Biochemist: The target is a DUF5348 domain-containing protein from Clostridia: MEYKEGRLGYNRKNDRYGLLVTDLWEIDGFSCGNRLQVEINGEWVDTHMEMDWSTGKGIWYLTGTDLKGSALENKRVRVLRDR

The starting nanobody, numbered sequentially like the target, is: QVQLQESGGGLVQAGGSLRLSCAASGTLSEFYTMGWYRQAPGKEREFVATISSGGRTYYADSVKGRFTISRDNAKNTVYLQMNSLKPEDTAVYYCAVLSSGGPEEDYWGQGTQVTVSS

Predicted starting complex, target first:
């Protein structure tokens, strides 16, 4: 299995974090439940994108991590190319 | 880029009702949250209610059961029905278009005064 690797970036057009590969949108926005891997301390961690509404405002986060809101910006991520 | 126009504020006696409206125009993202915040004199702005583009609602505990938020996506308009009003609800009410990218991407209206007399 091959991965598409890039960085998370905020996309103002759809209010989502997407996958940037060489500064181009490979994925223009992740939806709730979309699976990906994020690099934390040199290791790839399985996670998925979700939205936290606990403050009355939707804030994106990666499940099982401390990454939330603006902390998502520019994080190294990858998704499986197939399917 | 986004302009917000609020209406519906005013003076009302305790126990009364008001309906606020807020229309958004300009360059809106495909999915956006609208909401209401309020600020009483000498206090910080506080959350009242929000509604997602899909219609999911959230309320501050102080207004649950008394206030109802709704939206008309065709008009980019959010409404706040305020029932059983109390003097403690007296504040300037601000409409917002809220972003998931950070506070610098949020848009705010000019505010409408709601005054609840005892």

Structural biologist: All structures and binding effects here are predicted from computer models, not measured.

Biochemist: What happens with the nanobody's phenylalanine 31 to arginine and threonine 33 to alanine in CDR1, plus serine 100 to isoleucine in CDR3?

Structural biologist: The modelled interaction gets weaker. Neither the starting design nor this mutant docks reliably, so contacts cannot explain why.

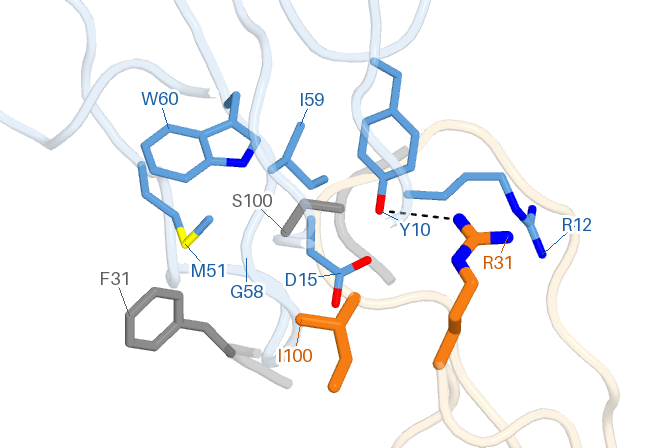
Serine 100 to isoleucine and phenylalanine 31 to arginine, with old side chains gray, new ones orange, and target residues including Asp15 and Trp60 blue. Each close-up shows one of several predicted models, with close polar atoms joined by dashes; the text follows the consensus of the predictions, so the two can differ.

Biochemist: And phenylalanine 31 to arginine alone?

Structural biologist: Predicted binding weakens again. Trading the aromatic ring for a positive charge does not settle the pose.

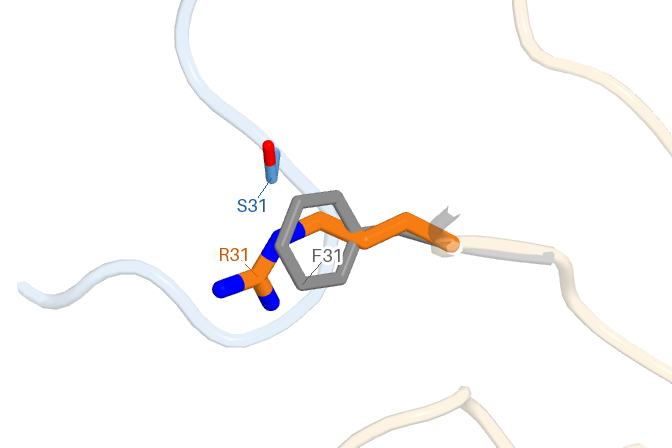
Phenylalanine 31 to arginine, superposed near target Ser31.

Biochemist: What about threonine 33 to valine, tyrosine 58 to phenylalanine in CDR2, and glycine 102 to valine and aspartate 106 to proline in CDR3?

Structural biologist: The computed interaction weakens. These side chains are less polar, but the placement remains too uncertain to interpret.

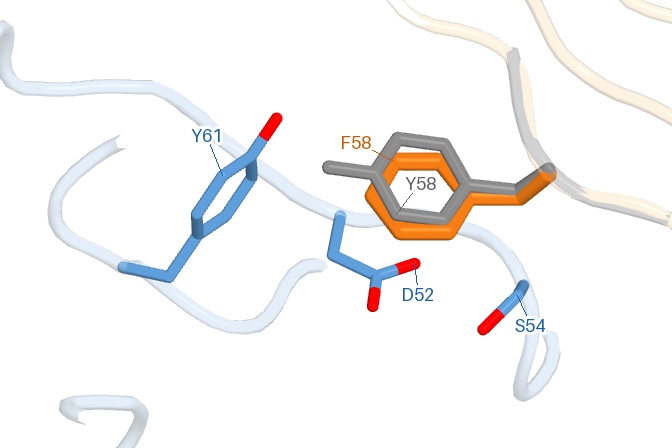
Tyrosine 58 to phenylalanine, superposed near target Asp52, Ser54 and Tyr61.

Biochemist: Glutamate 104 to aspartate, in CDR3?

Structural biologist: Weaker in the model. The acid is one carbon shorter, and there is still no dependable interface.

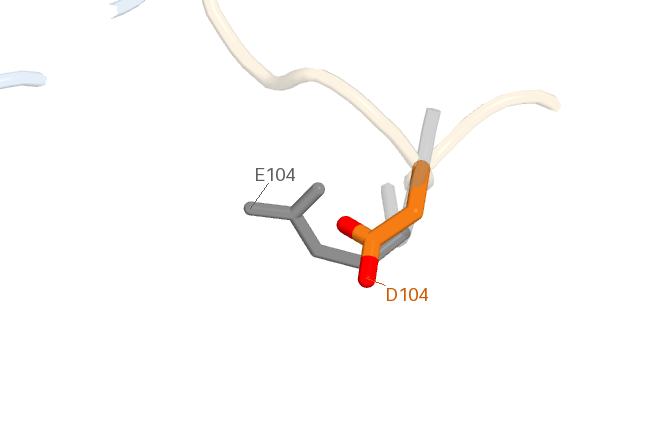
Glutamate 104 to aspartate, with no target residue close enough to show.

Biochemist: How about phenylalanine 31 to arginine, threonine 33 to serine and serine 99 to tyrosine?

Structural biologist: The modelled interaction gets stronger, making this the current lead. A defined pose appears. In CDR3, Tyr99 rests against target Asp15 and makes a backbone hydrogen bond to target Lys57. Ser33 grazes target Trp53, while Arg31 lies against target Arg16 despite their like charges. Arg31 alone did not help, but no single substitution can be credited.

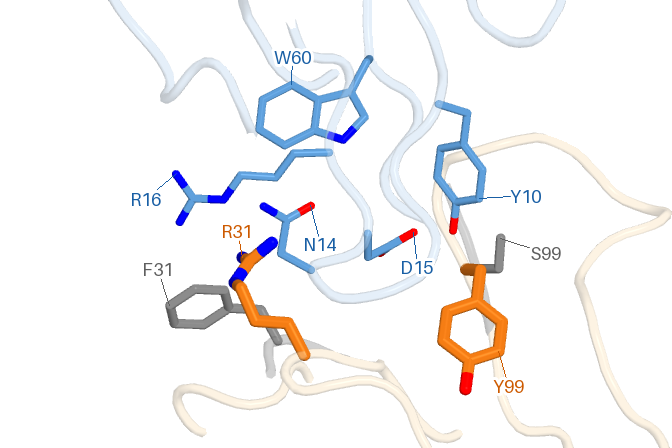
Serine 99 to tyrosine and phenylalanine 31 to arginine, with target Asp15, Arg16 and Trp60.

Biochemist: From there, glutamate 30 to leucine in CDR1?

Structural biologist: Predicted binding becomes much weaker, and the defined pose disappears. Glu30 lay against target Lys13 and Asn14, with a backbone hydrogen bond to Lys13. Leucine could keep that bond, so perhaps its greasy side chain suits this polar loop poorly.

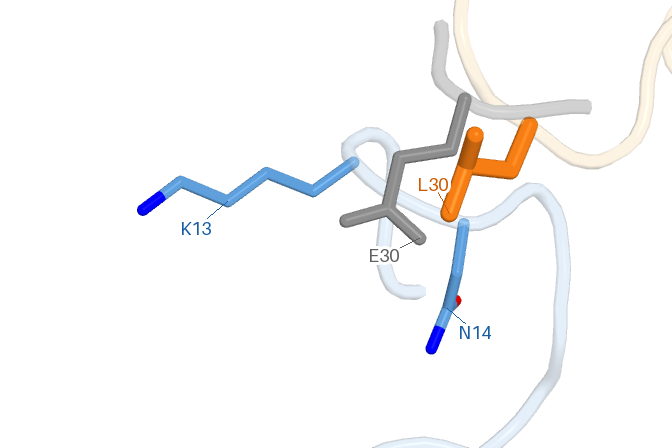
Glutamate 30 to leucine, superposed beside target Lys13 and Asn14.

Biochemist: Glutamate 30 to serine, glycine 54 to serine, tyrosine 99 to arginine and serine 100 to alanine?

Structural biologist: The computed interaction is far weaker, without a reliable pose. Ser100 hydrogen-bonded to target Asp15 and Gly58, and alanine lacks its hydroxyl. Glu30 and Tyr99 also made contacts, unlike Gly54 in CDR2, so there are several suspects.

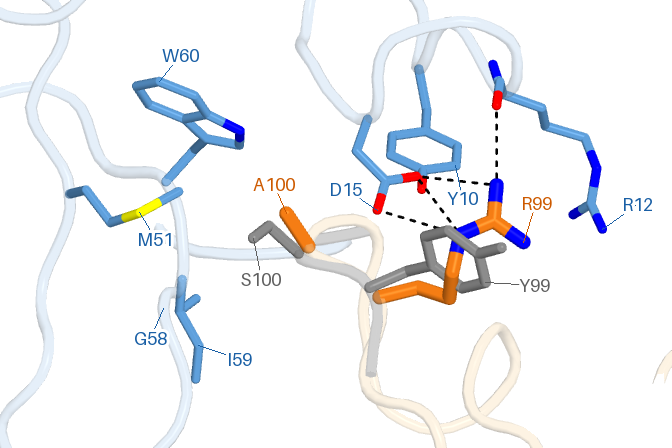
Serine 100 to alanine and tyrosine 99 to arginine, with target Asp15, Gly58 and Trp60.

Biochemist: Serine 33 to asparagine, glycine 101 to leucine and glycine 102 to alanine?

Structural biologist: Much weaker in the prediction, and docking becomes uncertain. All three original residues only brushed the target. The two CDR3 glycines may provide flexibility or a close approach that larger residues prevent.

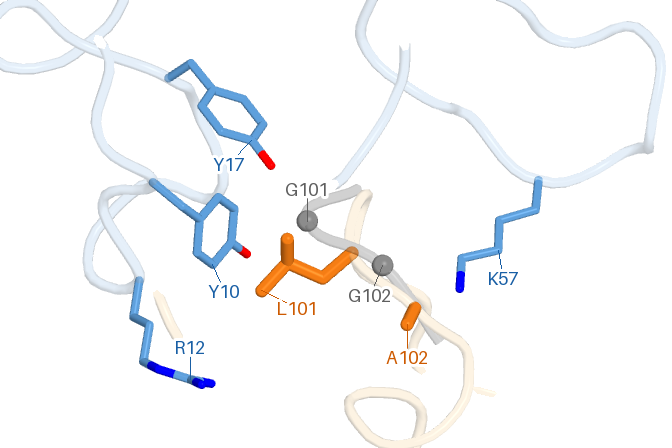
Glycine 101 to leucine and glycine 102 to alanine, with target Tyr10, Tyr17 and Lys57.

Biochemist: What does glutamate 104 to aspartate do in this background?

Structural biologist: The modelled interaction strengthens, and this becomes the current lead. Glu104 skimmed target Ser70 and Asp104 has no consistent partner, so contacts leave the gain unexplained. Its opposite effect earlier shows that background matters.

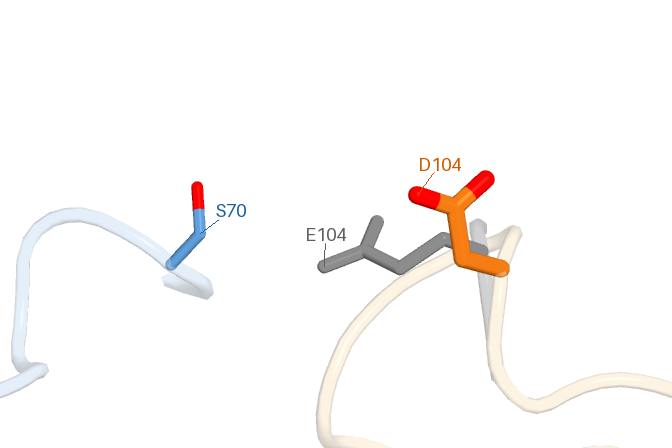
Glutamate 104 to aspartate, near target Ser70.

Biochemist: Threonine 50 to isoleucine, tyrosine 58 to leucine and serine 100 to glycine?

Structural biologist: Predicted binding weakens sharply, leaving no trustworthy pose. In CDR2, Thr50 hydrogen-bonded to the backbone of target Gly56, and Tyr58 both pressed against and hydrogen-bonded to target Trp53. All three substitutions remove a hydroxyl, plausibly costing several polar links at once.

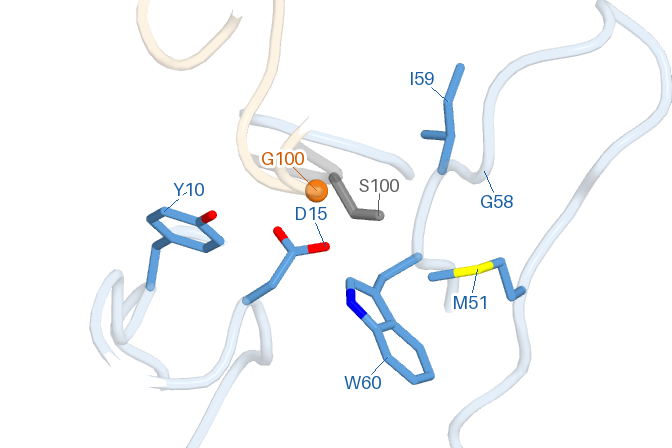
Serine 100 to glycine, superposed near target Asp15, Gly58 and Trp60.

Biochemist: Serine 29 to arginine, tyrosine 58 to methionine and glycine 101 to leucine?

Structural biologist: The modelled interaction gets far weaker, and the pose is again unresolved. Ser29 in CDR1 lay against target Lys13, which might repel arginine. Methionine also gives up the ring and hydroxyl facing target Trp53, and leucine may crowd CDR3.

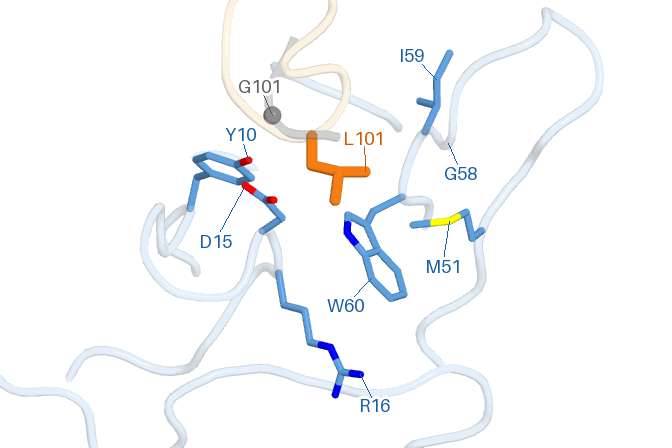
Glycine 101 to leucine, with target Tyr10, Asp15 and Trp60.

Biochemist: Serine 29 to asparagine, tyrosine 58 to valine, serine 100 to isoleucine and glutamate 105 to tryptophan?

Structural biologist: Binding is predicted to be much weaker, with no settled placement. Glu105 in CDR3 formed a salt bridge with target Arg12, which tryptophan cannot make. Tyr58 and Ser100 lose their hydroxyls too, so the cause is not isolated.

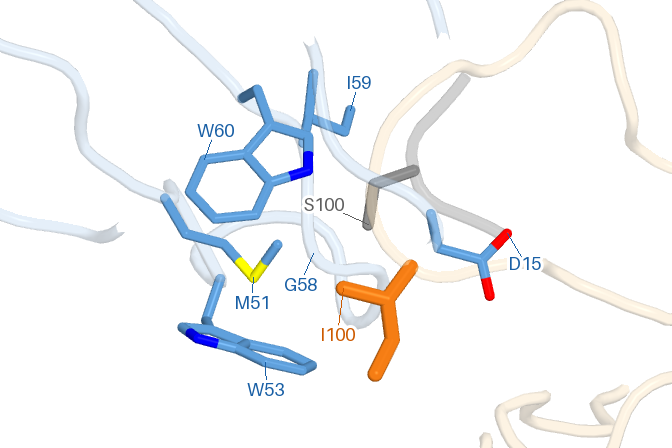
Serine 100 to isoleucine, with target Asp15, Met51 and Trp53.

Biochemist: Serine 33 to valine, serine 52 to lysine, tyrosine 99 to arginine and serine 100 to isoleucine?

Structural biologist: The modelled interaction gets stronger, and this mutant takes over as the current lead. The pose shifts. Ile100 exchanges serine's hydrogen bonds for nonpolar contact with target Met51 and Trp53. Val33 now sits firmly against Trp53, and Lys52 in CDR2 keeps serine's contact there. Arg99 forms a salt bridge with target Asp15, though close to positively charged target Arg12.

Elsewhere, Arg31 leaves target Arg16 and also pairs with Asp15, framework Tyr37 hydrogen-bonds to the backbone of target Thr55, and Ser29 and Glu30 let go of target Lys13. Arg99 and Ile100 each appeared in weaker mutants, so the benefit probably depends on the combination.

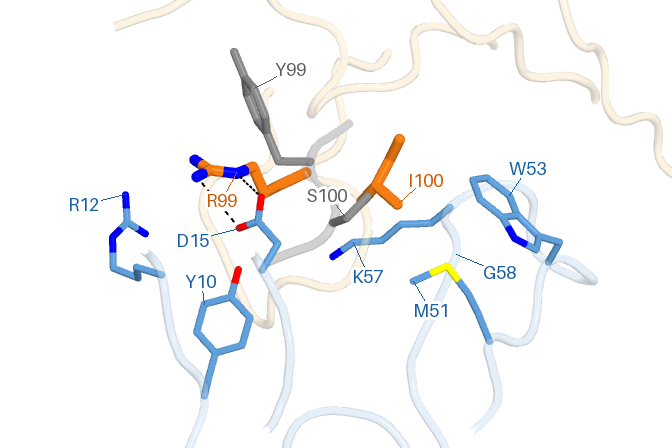
Serine 100 to isoleucine and tyrosine 99 to arginine, superposed near target Asp15, Met51 and Trp53.

Biochemist: Leucine 98 to glutamine, glycine 102 to valine and proline 103 to methionine, all in CDR3?

Structural biologist: Far weaker in the model. Positions 98 and 102 keep their contacts with target Lys57, but Val102 now meets target Tyr10, where Pro103 sat, and Met103 lies against target Ile59. Val33 loses target Trp53. Replacing glycine and proline may distort the loop.

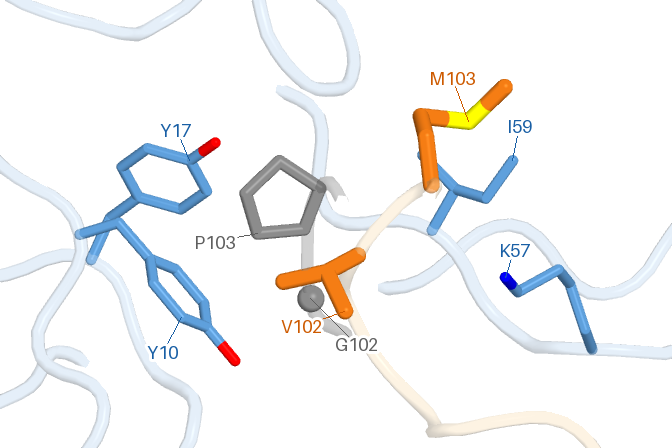
Glycine 102 to valine and proline 103 to methionine, with target Tyr10, Lys57 and Ile59.

Biochemist: Glutamate 30 to serine by itself?

Structural biologist: The modelled interaction stays about the same, so the current lead keeps Glu30. In this pose, neither residue consistently reaches the target.

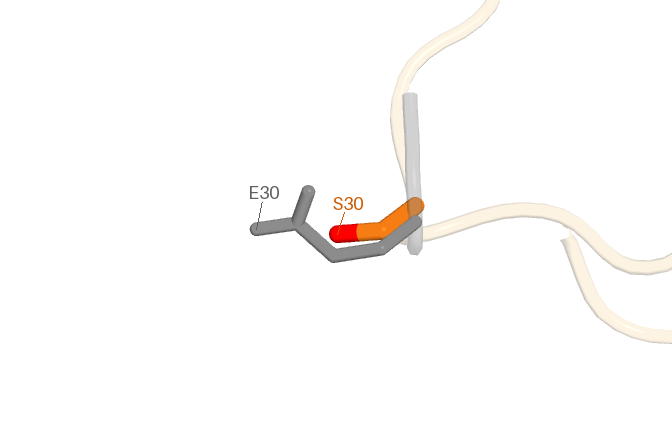
Glutamate 30 to serine, with no target residue close enough to show.

Biochemist: Arginine 31 to tyrosine, leucine 98 to aspartate, glycine 101 to leucine and glutamate 105 to glycine?

Structural biologist: Predicted binding gets much weaker, and the pose dissolves. The substitutions remove two salt bridges, from Arg31 to target Asp15 and from Glu105 to target Arg12. Leucine may also disturb the backbone hydrogen bond between Gly101 and target Gly58.

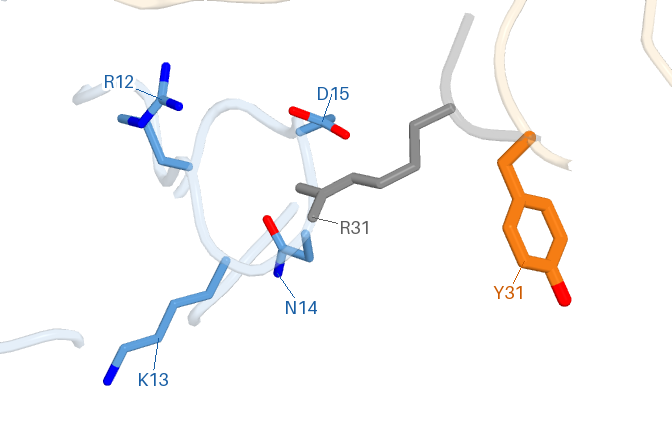
Arginine 31 to tyrosine, superposed near target Arg12, Lys13 and Asp15.

Biochemist: Valine 33 to glycine?

Structural biologist: The computed interaction weakens. Glycine has no side chain to cover target Trp53. Framework Phe47 also loses target Ser54, Asp104 loses a salt bridge with target Arg12, and CDR3 rearranges its contacts with target Lys57. Valine therefore seems to steady the wider interface.

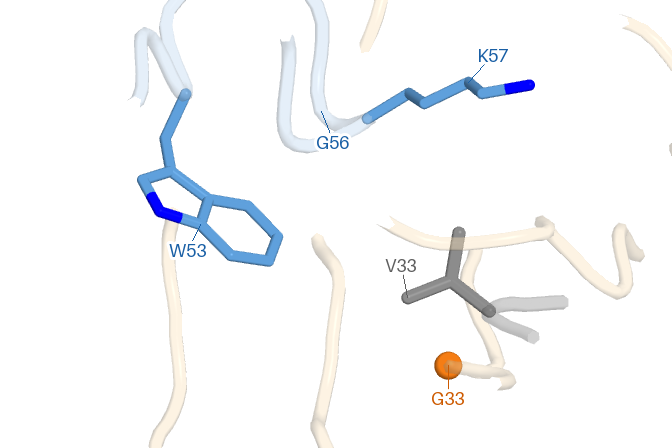
Valine 33 to glycine, with target Trp53, Gly56 and Lys57.

Biochemist: Arginine 31 to lysine, lysine 52 to leucine, proline 103 to threonine and aspartate 106 to glutamine?

Structural biologist: The modelled interaction weakens greatly, and the pose moves. Lys31 keeps the charge but only grazes target Lys13 and Asn14, without arginine's salt bridge or hydrogen bonds. Leu52 contacts target Met51 instead of Trp53, Thr103 leaves target Tyr10, and neutral Gln106 loses the salt bridge to target Lys57. Any of these could contribute.

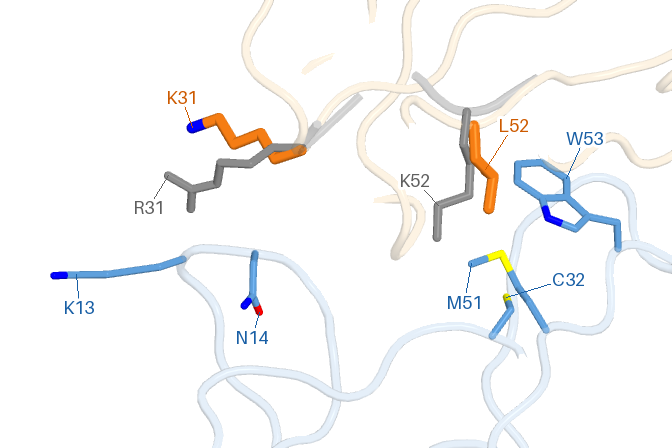
Arginine 31 to lysine and lysine 52 to leucine, superposed near target Lys13, Met51 and Trp53.

Biochemist: Arginine 31 to serine, glycine 54 to aspartate, arginine 56 to lysine and isoleucine 100 to serine?

Structural biologist: Much weaker, the model predicts. Ser31 offers target Asp15 a hydrogen bond in place of a salt bridge, and Ser100 makes only glancing contacts where isoleucine fitted against target Met51 and Trp53. Positions 54 and 56 stay off the interface, so the two serines are the likelier cause.

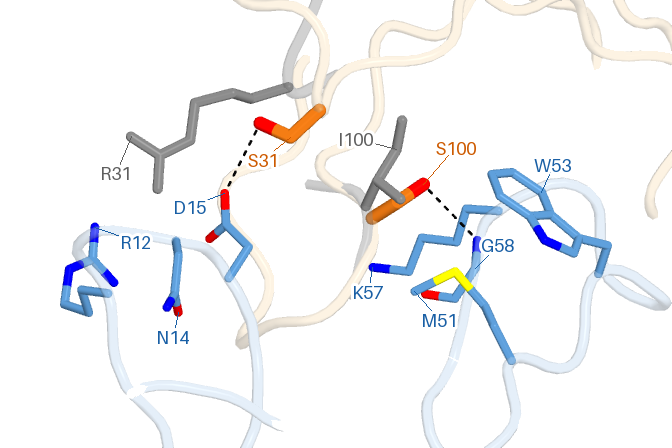
Isoleucine 100 to serine and arginine 31 to serine, with target Asp15, Met51 and Trp53.

Biochemist: Which design comes out best overall?

Structural biologist: The one carrying Arg31, Val33, Lys52, Arg99, Ile100 and Asp104. It docks convincingly, and its modelled interaction is far stronger than the starting design's: QVQLQESGGGLVQAGGSLRLSCAASGTLSERYVMGWYRQAPGKEREFVATIKSGGRTYYADSVKGRFTISRDNAKNTVYLQMNSLKPEDTAVYYCAVLRIGGPDEDYWGQGTQVTVSS

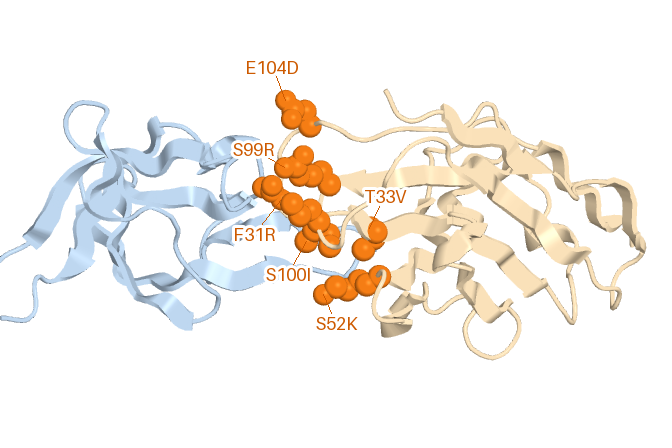
The final complex, with the target pale blue, the nanobody pale orange, and side chains differing from the start as orange spheres.

Biochemist: So what does this target want from a binder?

Structural biologist: The predictions favor nonpolar cover for target Trp53, supplied by the nanobody's Val33, Lys52, Tyr58 and Ile100, with Ile100 also reaching target Met51. Around that, they favor complementary charges: Arg31 and Arg99 for target Asp15, Asp104 and Glu105 for target Arg12, and Asp106 for target Lys57. The target's loop from Ser54 to Gly58 takes backbone hydrogen bonds from Tyr37, Thr50, Gly101 and Gly102, and lies against Phe47 and Leu98. Pro103 covers target Tyr10.

They disfavor stripping the side chain from position 33. With less certainty, since those substitutions came in groups, they also disfavor enlarging the CDR3 glycines, replacing Tyr58 or Pro103, shrinking Ile100 in this pose, and removing the paired charges.